# Shaping a minibinder against a bacterial peptidase M15A domain protein

The target is a bacterial peptidase M15A C-terminal domain-containing protein, possibly just one domain of it.

Target sequence: MKNFQLHELVDKVTFEAEGEAAWKHLDGNALLALDDLSDFFSLLKGIHVPVICNNWHSGGQFQFRGYRPPFYPAHLSPLGSAHRTGKAFDLDVRGYNAEDARRLIIANQDSTLLSKIMRMEADVGWLHIDVMETGRPRIYLFRA

Its site is built mostly from loops, with some helix and strand, and mixes aromatic, polar and charged side chains. A 73-residue minibinder meets it mainly through helices 2 and 3 and the loop connecting them.

Starting binder: MSSRRYERNKRRVREFLRRYRIELSPREEEAFFETLDEVGMLNSSEPIPDAQIYYDLELFLRQRGRGRLRRRF

Here is the predicted structure of the unmutated complex.
Amino acid sequence: MKNFQLHELVDKVTFEAEGEAAWKHLDGNALLALDDLSDFFSLLKGIHVPVICNNWHSGGQFQFRGYRPPFYPAHLSPLGSAHRTGKAFDLDVRGYNAEDARRLIIANQDSTLLSKIMRMEADVGWLHIDVMETGRPRIYLFRA
Amino acid sequence: MSSRRYERNKRRVREFLRRYRIELSPREEEAFFETLDEVGMLNSSEPIPDAQIYYDLELFLRQRGRGRLRRRF
């Protein structure tokens, strides 16, 4: 990972229990998609644009915006969630609200930097991306 | 000490619900607090930010078949 550290992508419990072994929970294509997305926003803006997943390591409260371990409650996240297999990330993009970030991704979806993103969630206050297979040639906006 | 964090964080969540006019039944509110407790949010050393309350509440309500929250942060 060029743009993210492990503690940004897994919860505190998983990180403290497993250390670097926790990389095993994160899908390889999802990690490439996330790195490329970070590059996309920085190239678009012409300066570094922070893309934030978890922030518990720096004193914040975000722990489960990446990988969701088995102990994460099913009544917050179904067992079939893309987060449970490390295929999804919920993100804040500095300087862009979630709707604007989604619009920019859709407008530029032919970019090779965005080619691994399969889905985004519509109408939520965060930017959800994932690499769940859809059978579609373009990014699919879904509603949960 | 953890009791103080617990009560502060509950107040924070209730203030969020009031500020954004989000109505939960007493049973729903209790279930939401139990959920937050399961993921360690009620015992956190820092006050829970509005964005995290919104995130967890949206996830909670969707799993219960409620409509989407209309407010964003």
């Amino acid at each position: 990972m060029k743009n993210f550290q492990l503690h940004e992508l897994v919860d505190k419990v998983t990180f403290e229990a497993e250390g670097e072994a926790a990389w095993k929970h994160l899908d390889g294509n999802a990690l490439l998609a996330l790195d490329d997305l970070s590059d996309f926003f920085s190239l678009l803006k012409g300066i570094h644009v922070p893309v934030i997943c978890n922030n518990w390591h720096s004193g914040g409260q975000f722990q489960f915006r990446g990988y969701r371990p088995p102990f994460y409650p099913a009544h917050l996240s179904p067992l079939g969630s893309a987060h449970r297999t490390g295929k999804a990330f919920d993100l804040d993009v500095r300087g862009y609200n979630a709707e604007d970030a989604r619009r920019l991704i859709i407008a530029n979806q032919d970019s090779t930097l965005l080619s691994k993103i399969m889905r985004m969630e519509a109408d939520v206050g965060w930017l959800h991306i994932d690499v769940m297979e859809t059978g579609r040639p373009r990014i699919y906006l879904f509603r949960a | 000490m953890s009791s103080r964090r617990y009560e502060r964080n509950k107040r924070r969540v209730r203030e969020f619900l009031r500020r954004y006019r989000i109505e939960l039944s007493p049973r729903e509110e209790e279930a939401f607090f139990e959920t937050l407790d399961e993921v360690g949010m009620l015992n956190s050393s820092e006050p829970i930010p509005d964005a995290q309350i919104y995130y967890d509440l949206e996830l909670f309500l969707r799993q219960r078949g409620r409509g989407r929250l209309r407010r964003r942060f």

None of these binders has been made or assayed, so every structure and outcome is a prediction. Each trial mutates the incumbent, the best binder so far, and its mutations carry forward only if the variant replaces that incumbent.

## The two contact helices

Trial 1. What happens with isoleucine in place of Glu58 and methionine in place of Arg62, both on helix 3?

Result: Predicted affinity decreases sharply. In the incumbent, Glu58 rests against target Trp126, while Arg62 forms a salt bridge with target Glu121 and touches target Ala144. The variant has no reliable modelled pose. Uncharged methionine cannot keep the bridge, a plausible cause, though either mutation could be responsible.

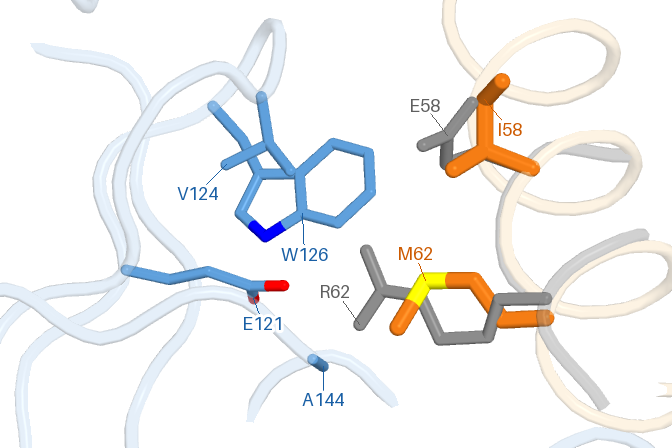
Methionine in place of Arg62 and isoleucine in place of Glu58, overlaid on the earlier pose, with old side chains gray, new ones orange and target Glu121, Val124, Trp126 and Ala144 blue. These views use one predicted model apiece and draw its polar contacts as dashes; a bond that most other predictions lack is treated as absent in the text.

Trial 2. How does the binder fare with aspartate in place of Glu58 and, in its tail, phenylalanine in place of Arg72?

Result: Computed binding goes down steeply. Binder Arg72 only grazes target Asp123 beforehand, and the variant cannot be placed with confidence. Aspartate keeps the charge but is one carbon shorter, so it may reach target Trp126 poorly; losing the tail's positive charge could also matter.

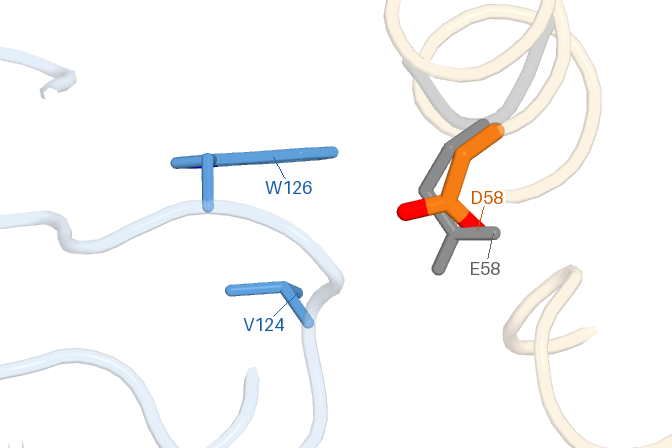
Aspartate in place of Glu58, overlaid on the earlier pose beside target Val124 and Trp126.

Trial 3. What follows from tyrosine in place of Glu38 and leucine in place of Val39 on helix 2, plus valine in place of Leu59 on helix 3?

Result: Predicted affinity is much lower. The incumbent's Glu38 touches target Pro73 and hydrogen-bonds to target His75. Binder Val39 sits against target Phe64, Tyr72 and Pro73, and binder Leu59 against target Leu76 and Trp126. Three contact points change shape together, and without a dependable pose their effects cannot be separated.

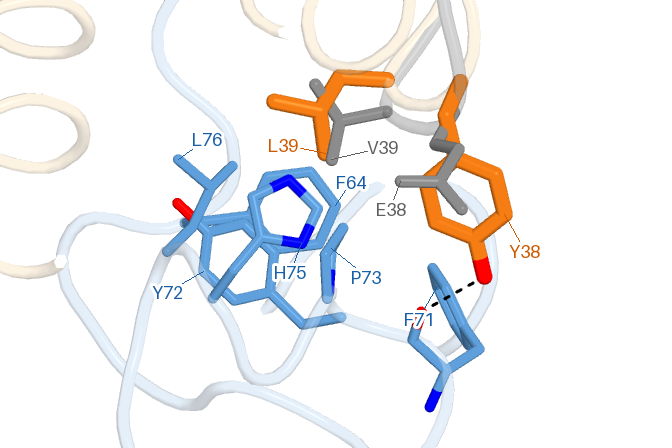
Leucine in place of Val39 and tyrosine in place of Glu38, near target Phe64, Tyr72, Pro73 and His75.

Trial 4. What if helix 3 carries tyrosine in place of Arg62 and leucine in place of Gln63?

Result: The pair is predicted to diminish binding greatly. Binder Gln63 normally lies against target His75, Leu76 and Pro78, and the new contacts are uncertain. Tyrosine cannot reproduce the salt bridge to target Glu121, again suggesting that binder position 62 needs its charge.

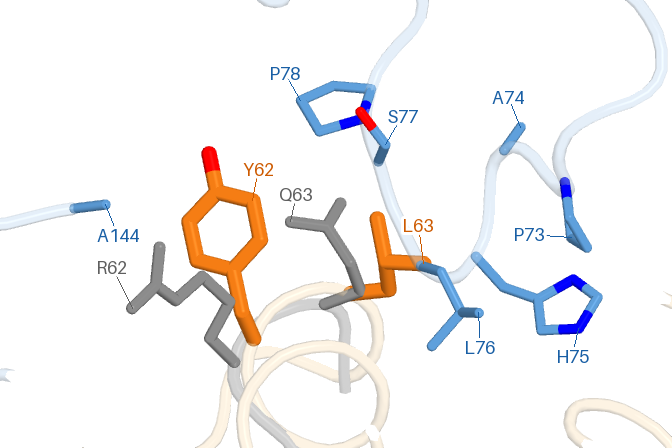
Tyrosine in place of Arg62 and leucine in place of Gln63, overlaid on the earlier pose near target His75, Leu76, Pro78 and Ala144.

Trial 5. What comes of one mutation on each helix, isoleucine in place of Val39 and histidine in place of Gln63?

Result: Predicted affinity increases, and this variant becomes the incumbent. Binder Ile39 keeps target Tyr72 and Pro73 as partners and trades Phe64 for Leu76, while binder His63 touches only target His75. Isoleucine retains valine's branching and adds a carbon, which may fill this hydrophobic patch better, but the gain belongs to the pair.

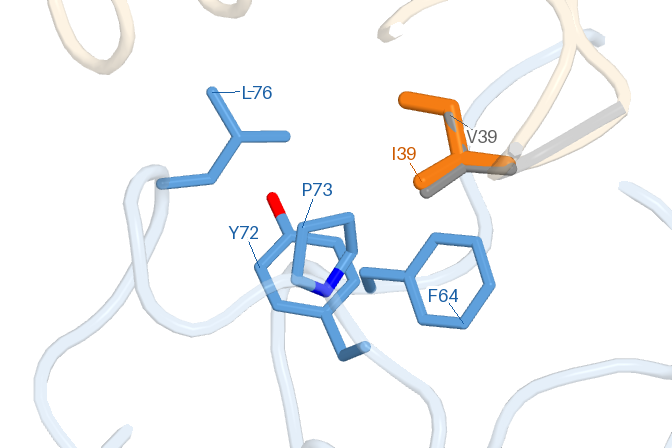
Isoleucine in place of Val39, among target Phe64, Tyr72, Pro73 and Leu76.

## The connecting loop and its neighbours

Trial 6. What is the effect of leucine in place of Ser44 in the loop, with alanine in place of Gln52 on helix 3?

Result: Computed binding goes far down. Binder Ser44 only brushes target Gln61 in the incumbent, whereas Gln52 contacts target Gln61 and Phe62 and hydrogen-bonds to target Arg65. Alanine cannot make that bond, and bulky leucine might disturb the loop, but no trustworthy pose shows whether either matters.

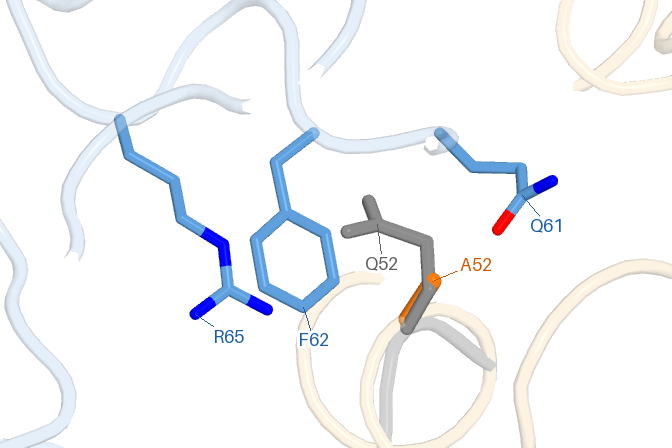
Alanine in place of Gln52, overlaid on the earlier pose beside target Gln61, Phe62 and Arg65.

Trial 7. How about serine in place of Thr35 on helix 2 and threonine in place of Pro49 in the loop?

Result: Predicted affinity decreases greatly. Binder Thr35 hydrogen-bonds to target His75 and leans on it and Leu76; binder Pro49 meets target Gln61. The variant's placement is unresolved. Losing a methyl group and proline's rigidity together may loosen this particular incumbent.

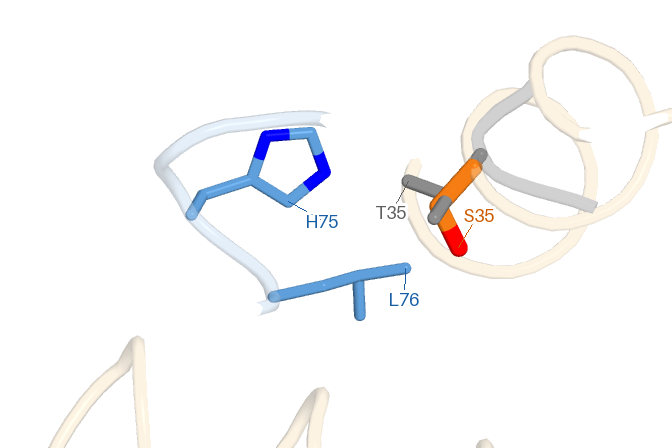
Serine in place of Thr35, overlaid on the earlier pose next to target His75 and Leu76.

## The helical faces at the centre of the site

Trial 8. What happens on helix 3 with glutamine in place of Tyr54, tryptophan in place of Leu59 and tyrosine in place of Arg62?

Result: Predicted affinity is far lower. Binder Tyr54 and Leu59 both press on target Trp126 in the incumbent, and no convincing complex emerges for the variant. Removing one ring, crowding in a larger one and giving up the bridge to target Glu121 could each contribute.

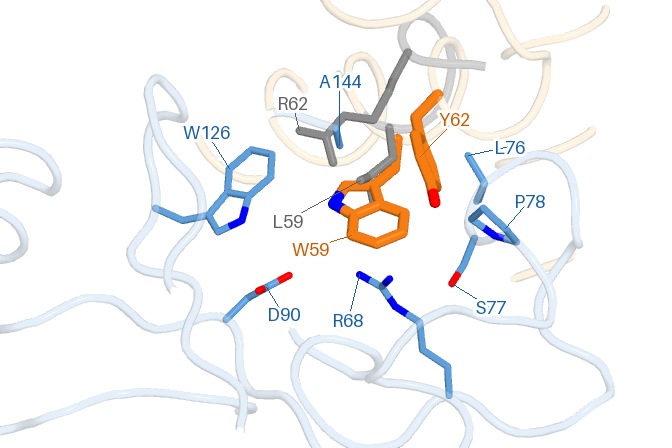
Tryptophan in place of Leu59 and tyrosine in place of Arg62, overlaid on the earlier pose near target Leu76, Trp126 and Ala144.

Trial 9. On the same helix, what do isoleucine in place of Ala51 and phenylalanine in place of Tyr55 do?

Result: They are predicted to diminish binding severely. Binder Ala51 scarcely reaches target Arg65, but Tyr55 nestles against target Arg65, Asp90 and Trp126 and hydrogen-bonds to target Arg68 and Asp90. Phenylalanine lacks the hydroxyl for those bonds. That is a likely cost, although the new pose is uncertain and isoleucine's bulk may also interfere.

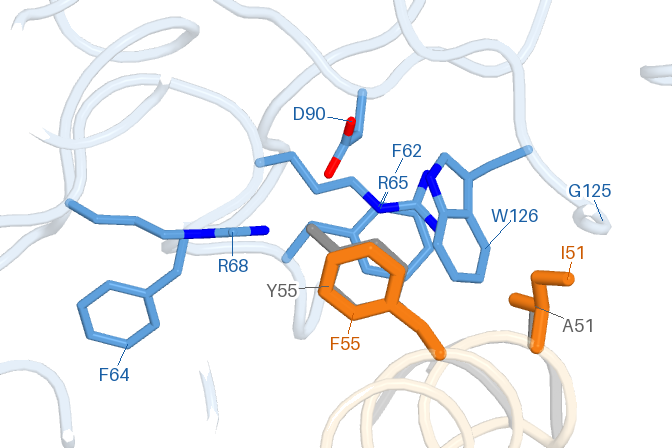
Phenylalanine in place of Tyr55 and isoleucine in place of Ala51, with target Arg65, Arg68, Asp90 and Trp126.

Trial 10. What if helix 2 has serine in place of Thr35 and leucine in place of Ile39?

Result: Computed binding goes down. Binder Ser35 keeps the hydrogen bond to target His75 and the contact with Leu76, but no longer packs against the histidine. Binder Leu39 adds target Phe64 to its partners, while binder Gln52 loses its bond to target Arg65. These mixed changes do not clearly explain the decline.

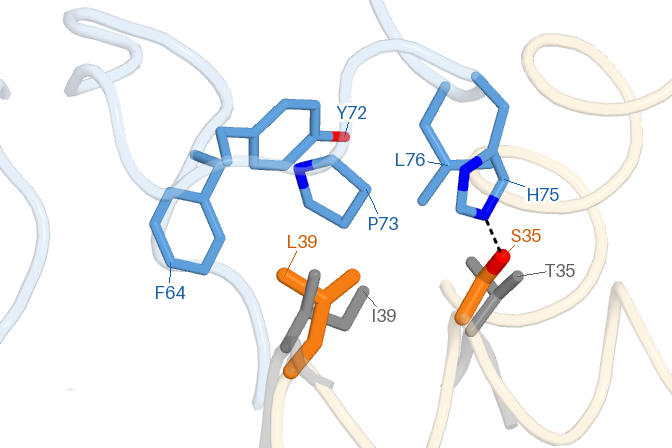
Leucine in place of Ile39 and serine in place of Thr35, with target Phe64, Tyr72, Pro73, His75 and Leu76.

Trial 11. Across both helices, what follows from isoleucine in place of Thr35, asparagine in place of Tyr55 and valine in place of Phe60?

Result: Predicted affinity decreases by a wide margin. Isoleucine cannot supply threonine's hydrogen bond to target His75, and valine removes a ring that rests on the same residue. Asparagine is probably too short to reach target Arg68 and Asp90. With no reliable pose, these remain possible causes.

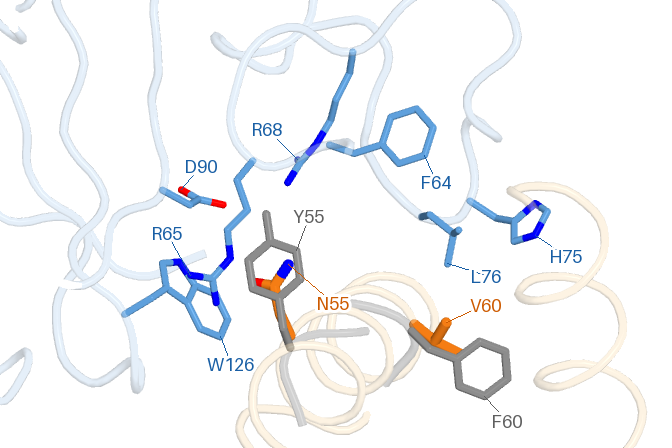
Asparagine in place of Tyr55 and valine in place of Phe60, near target Arg68, His75, Asp90 and Trp126.

Trial 12. How does helix 3 respond to glutamine in place of Glu58 and methionine in place of Phe60?

Result: Computed binding goes down sharply. Binder Gln58 still lies on target Trp126, but Met60 only skims target His75 and Leu76, where phenylalanine packs against the histidine. Binder Gln52 loses its bond to target Arg65, and binder Arg68 comes up against target Arg143. Looser packing and repulsion between positive charges may both count.

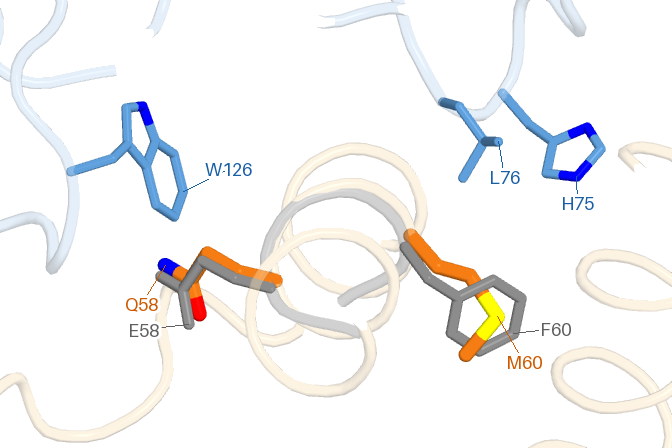
Methionine in place of Phe60 and glutamine in place of Glu58, beside target His75, Leu76 and Trp126.

Trial 13. What about aspartate in place of Met41 in the loop and alanine in place of Leu59 on helix 3?

Result: Predicted affinity is much lower. The incumbent's Met41 hardly meets target Gln61, while its Leu59 lies against target Trp126. The variant cannot be positioned reliably; alanine may leave a hydrophobic gap, and aspartate's charge may unsettle the loop.

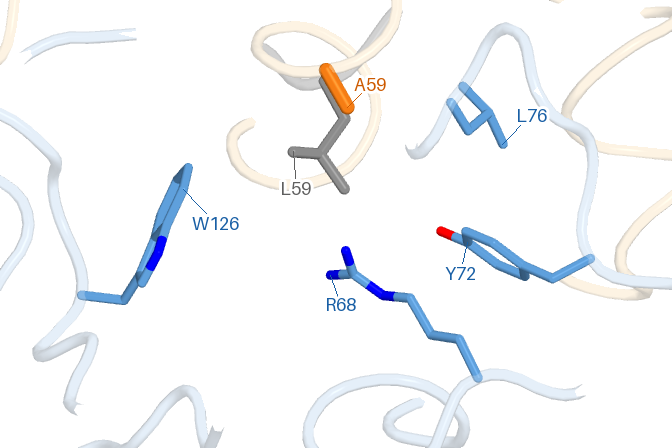
Alanine in place of Leu59, with target Arg68, Tyr72, Leu76 and Trp126.

## The loop, its flanks and the tail

Trial 14. What happens with leucine in place of Ile48 in the loop and alanine in place of Gln52 on helix 3?

Result: The pair is predicted to boost binding greatly, giving a new incumbent. Binder Leu48 settles against target Gln61, which isoleucine only grazes. Binder Ala52 keeps contact with target Gln61 but gives up Phe62 and the bond to Arg65, and binder Arg72 gains contact with target Gly125.

The same alanine appears in trial 6, so the accompanying mutation separates the two outcomes. A better loop fit is a plausible reason, and the lost hydrogen bond appears dispensable.

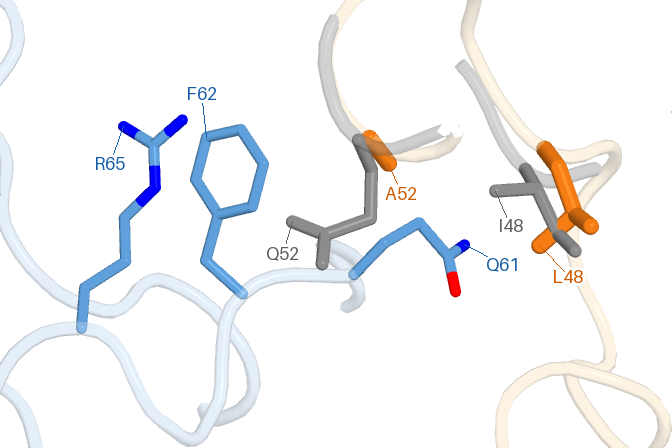
Alanine in place of Gln52 and leucine in place of Ile48, near target Gln61, Phe62 and Arg65.

Trial 15. What comes of serine in place of Thr35 and isoleucine in place of Glu38 on helix 2, with threonine in place of Pro49 in the loop?

Result: Computed binding goes up, and all three mutations join the incumbent. Binder Thr49 replaces proline's packing with side-chain and backbone hydrogen bonds to target Gln61, which also gains a backbone bond from binder Glu46 but loses contact with binder Leu48.

Binder Ser35 leaves target His75 and rests on Pro73 and Leu76, while binder Ile38 offers target Pro73 a nonpolar partner. Binder Ala31 now meets target His75, and binder Ile39 trades target Leu76 for Phe64. Since the serine and threonine fare badly in trial 7, their value seems to depend on Ile38, the mutations from trial 14, or both.

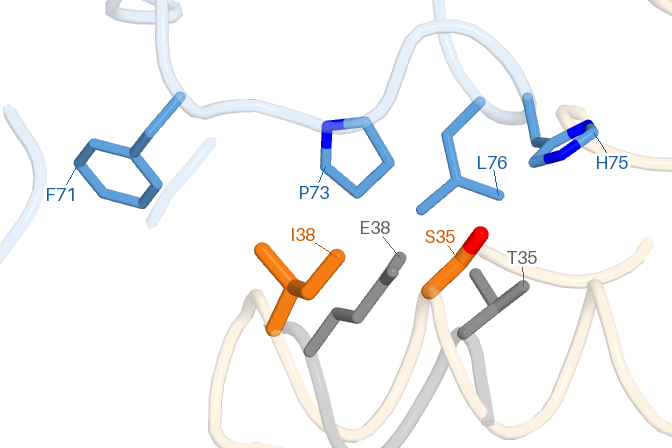
Serine in place of Thr35 and isoleucine in place of Glu38, beside target Phe71, Pro73, His75 and Leu76.

Trial 16. What do glycine in place of Ala52 and leucine in place of Glu58 on helix 3 do alongside isoleucine in place of Arg68 in the binder's tail?

Result: Predicted affinity decreases. Binder Arg68 forms a salt bridge with target Glu121 and hydrogen-bonds to the backbone of target Ala122 and Asp123, whereas isoleucine finds no lasting partner. Binder Leu58 still contacts target Trp126, but Gly52 only brushes target Gln61 and Phe62.

Although binder Ile39 regains target Leu76, hydrogen bonds disappear from binder Ser44 and Glu46 to target Gln61, and from binder Tyr54 to target Gly125. The lost polar contacts probably outweigh that gain.

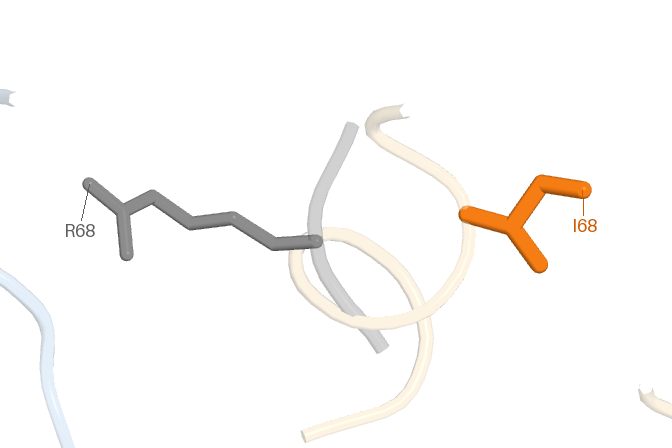
Isoleucine in place of binder Arg68, with the old binder overlaid on the new pose and no target residue near enough to draw.

## The whole interface

The best design comes from trial 15, and its predicted affinity is far higher than the starting binder's. Its new residues are Ser35, Ile38, Ile39, Leu48, Thr49, Ala52 and His63.

Final binder: MSSRRYERNKRRVREFLRRYRIELSPREEEAFFESLDIIGMLNSSEPLTDAAIYYDLELFLRHRGRGRLRRRF

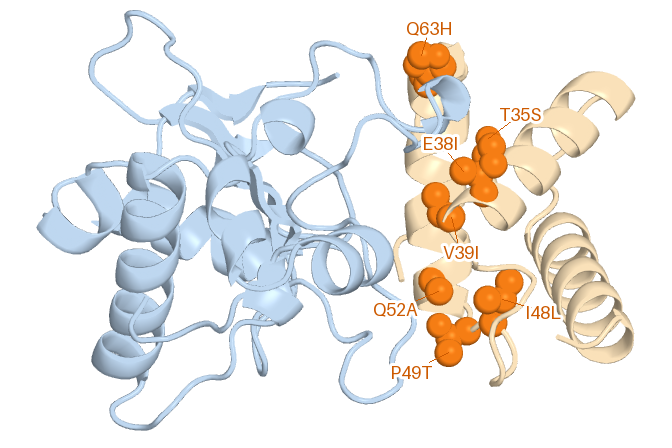
The final complex, with the target pale blue, the binder pale orange and side chains that differ from the start as orange spheres.

On helix 3, the predictions favor keeping binder Tyr55, whose hydroxyl can link target Arg68 and Asp90, and surrounding target Trp126 with binder Tyr54, Glu58 and Leu59. They favor arginines at binder positions 62 and 68 facing target Glu121, and the rings of binder Phe60 and His63 beside target His75.

On helix 2, they favor branched hydrophobic side chains at positions 38 and 39 around target Pro73, with a small residue at 35. Target Gln61 is best served by hydrogen bonds from binder Ser44, Thr49 and the loop backbone, in combination with binder Leu48 and Ala52.

The predictions argue against removing the tyrosine hydroxyl at binder position 55, neutralizing either arginine, resizing Leu59 or replacing Phe60's ring. Because every trial combines mutations, these preferences are inferences, and a mutation disfavored in one setting can belong to a favored design in another.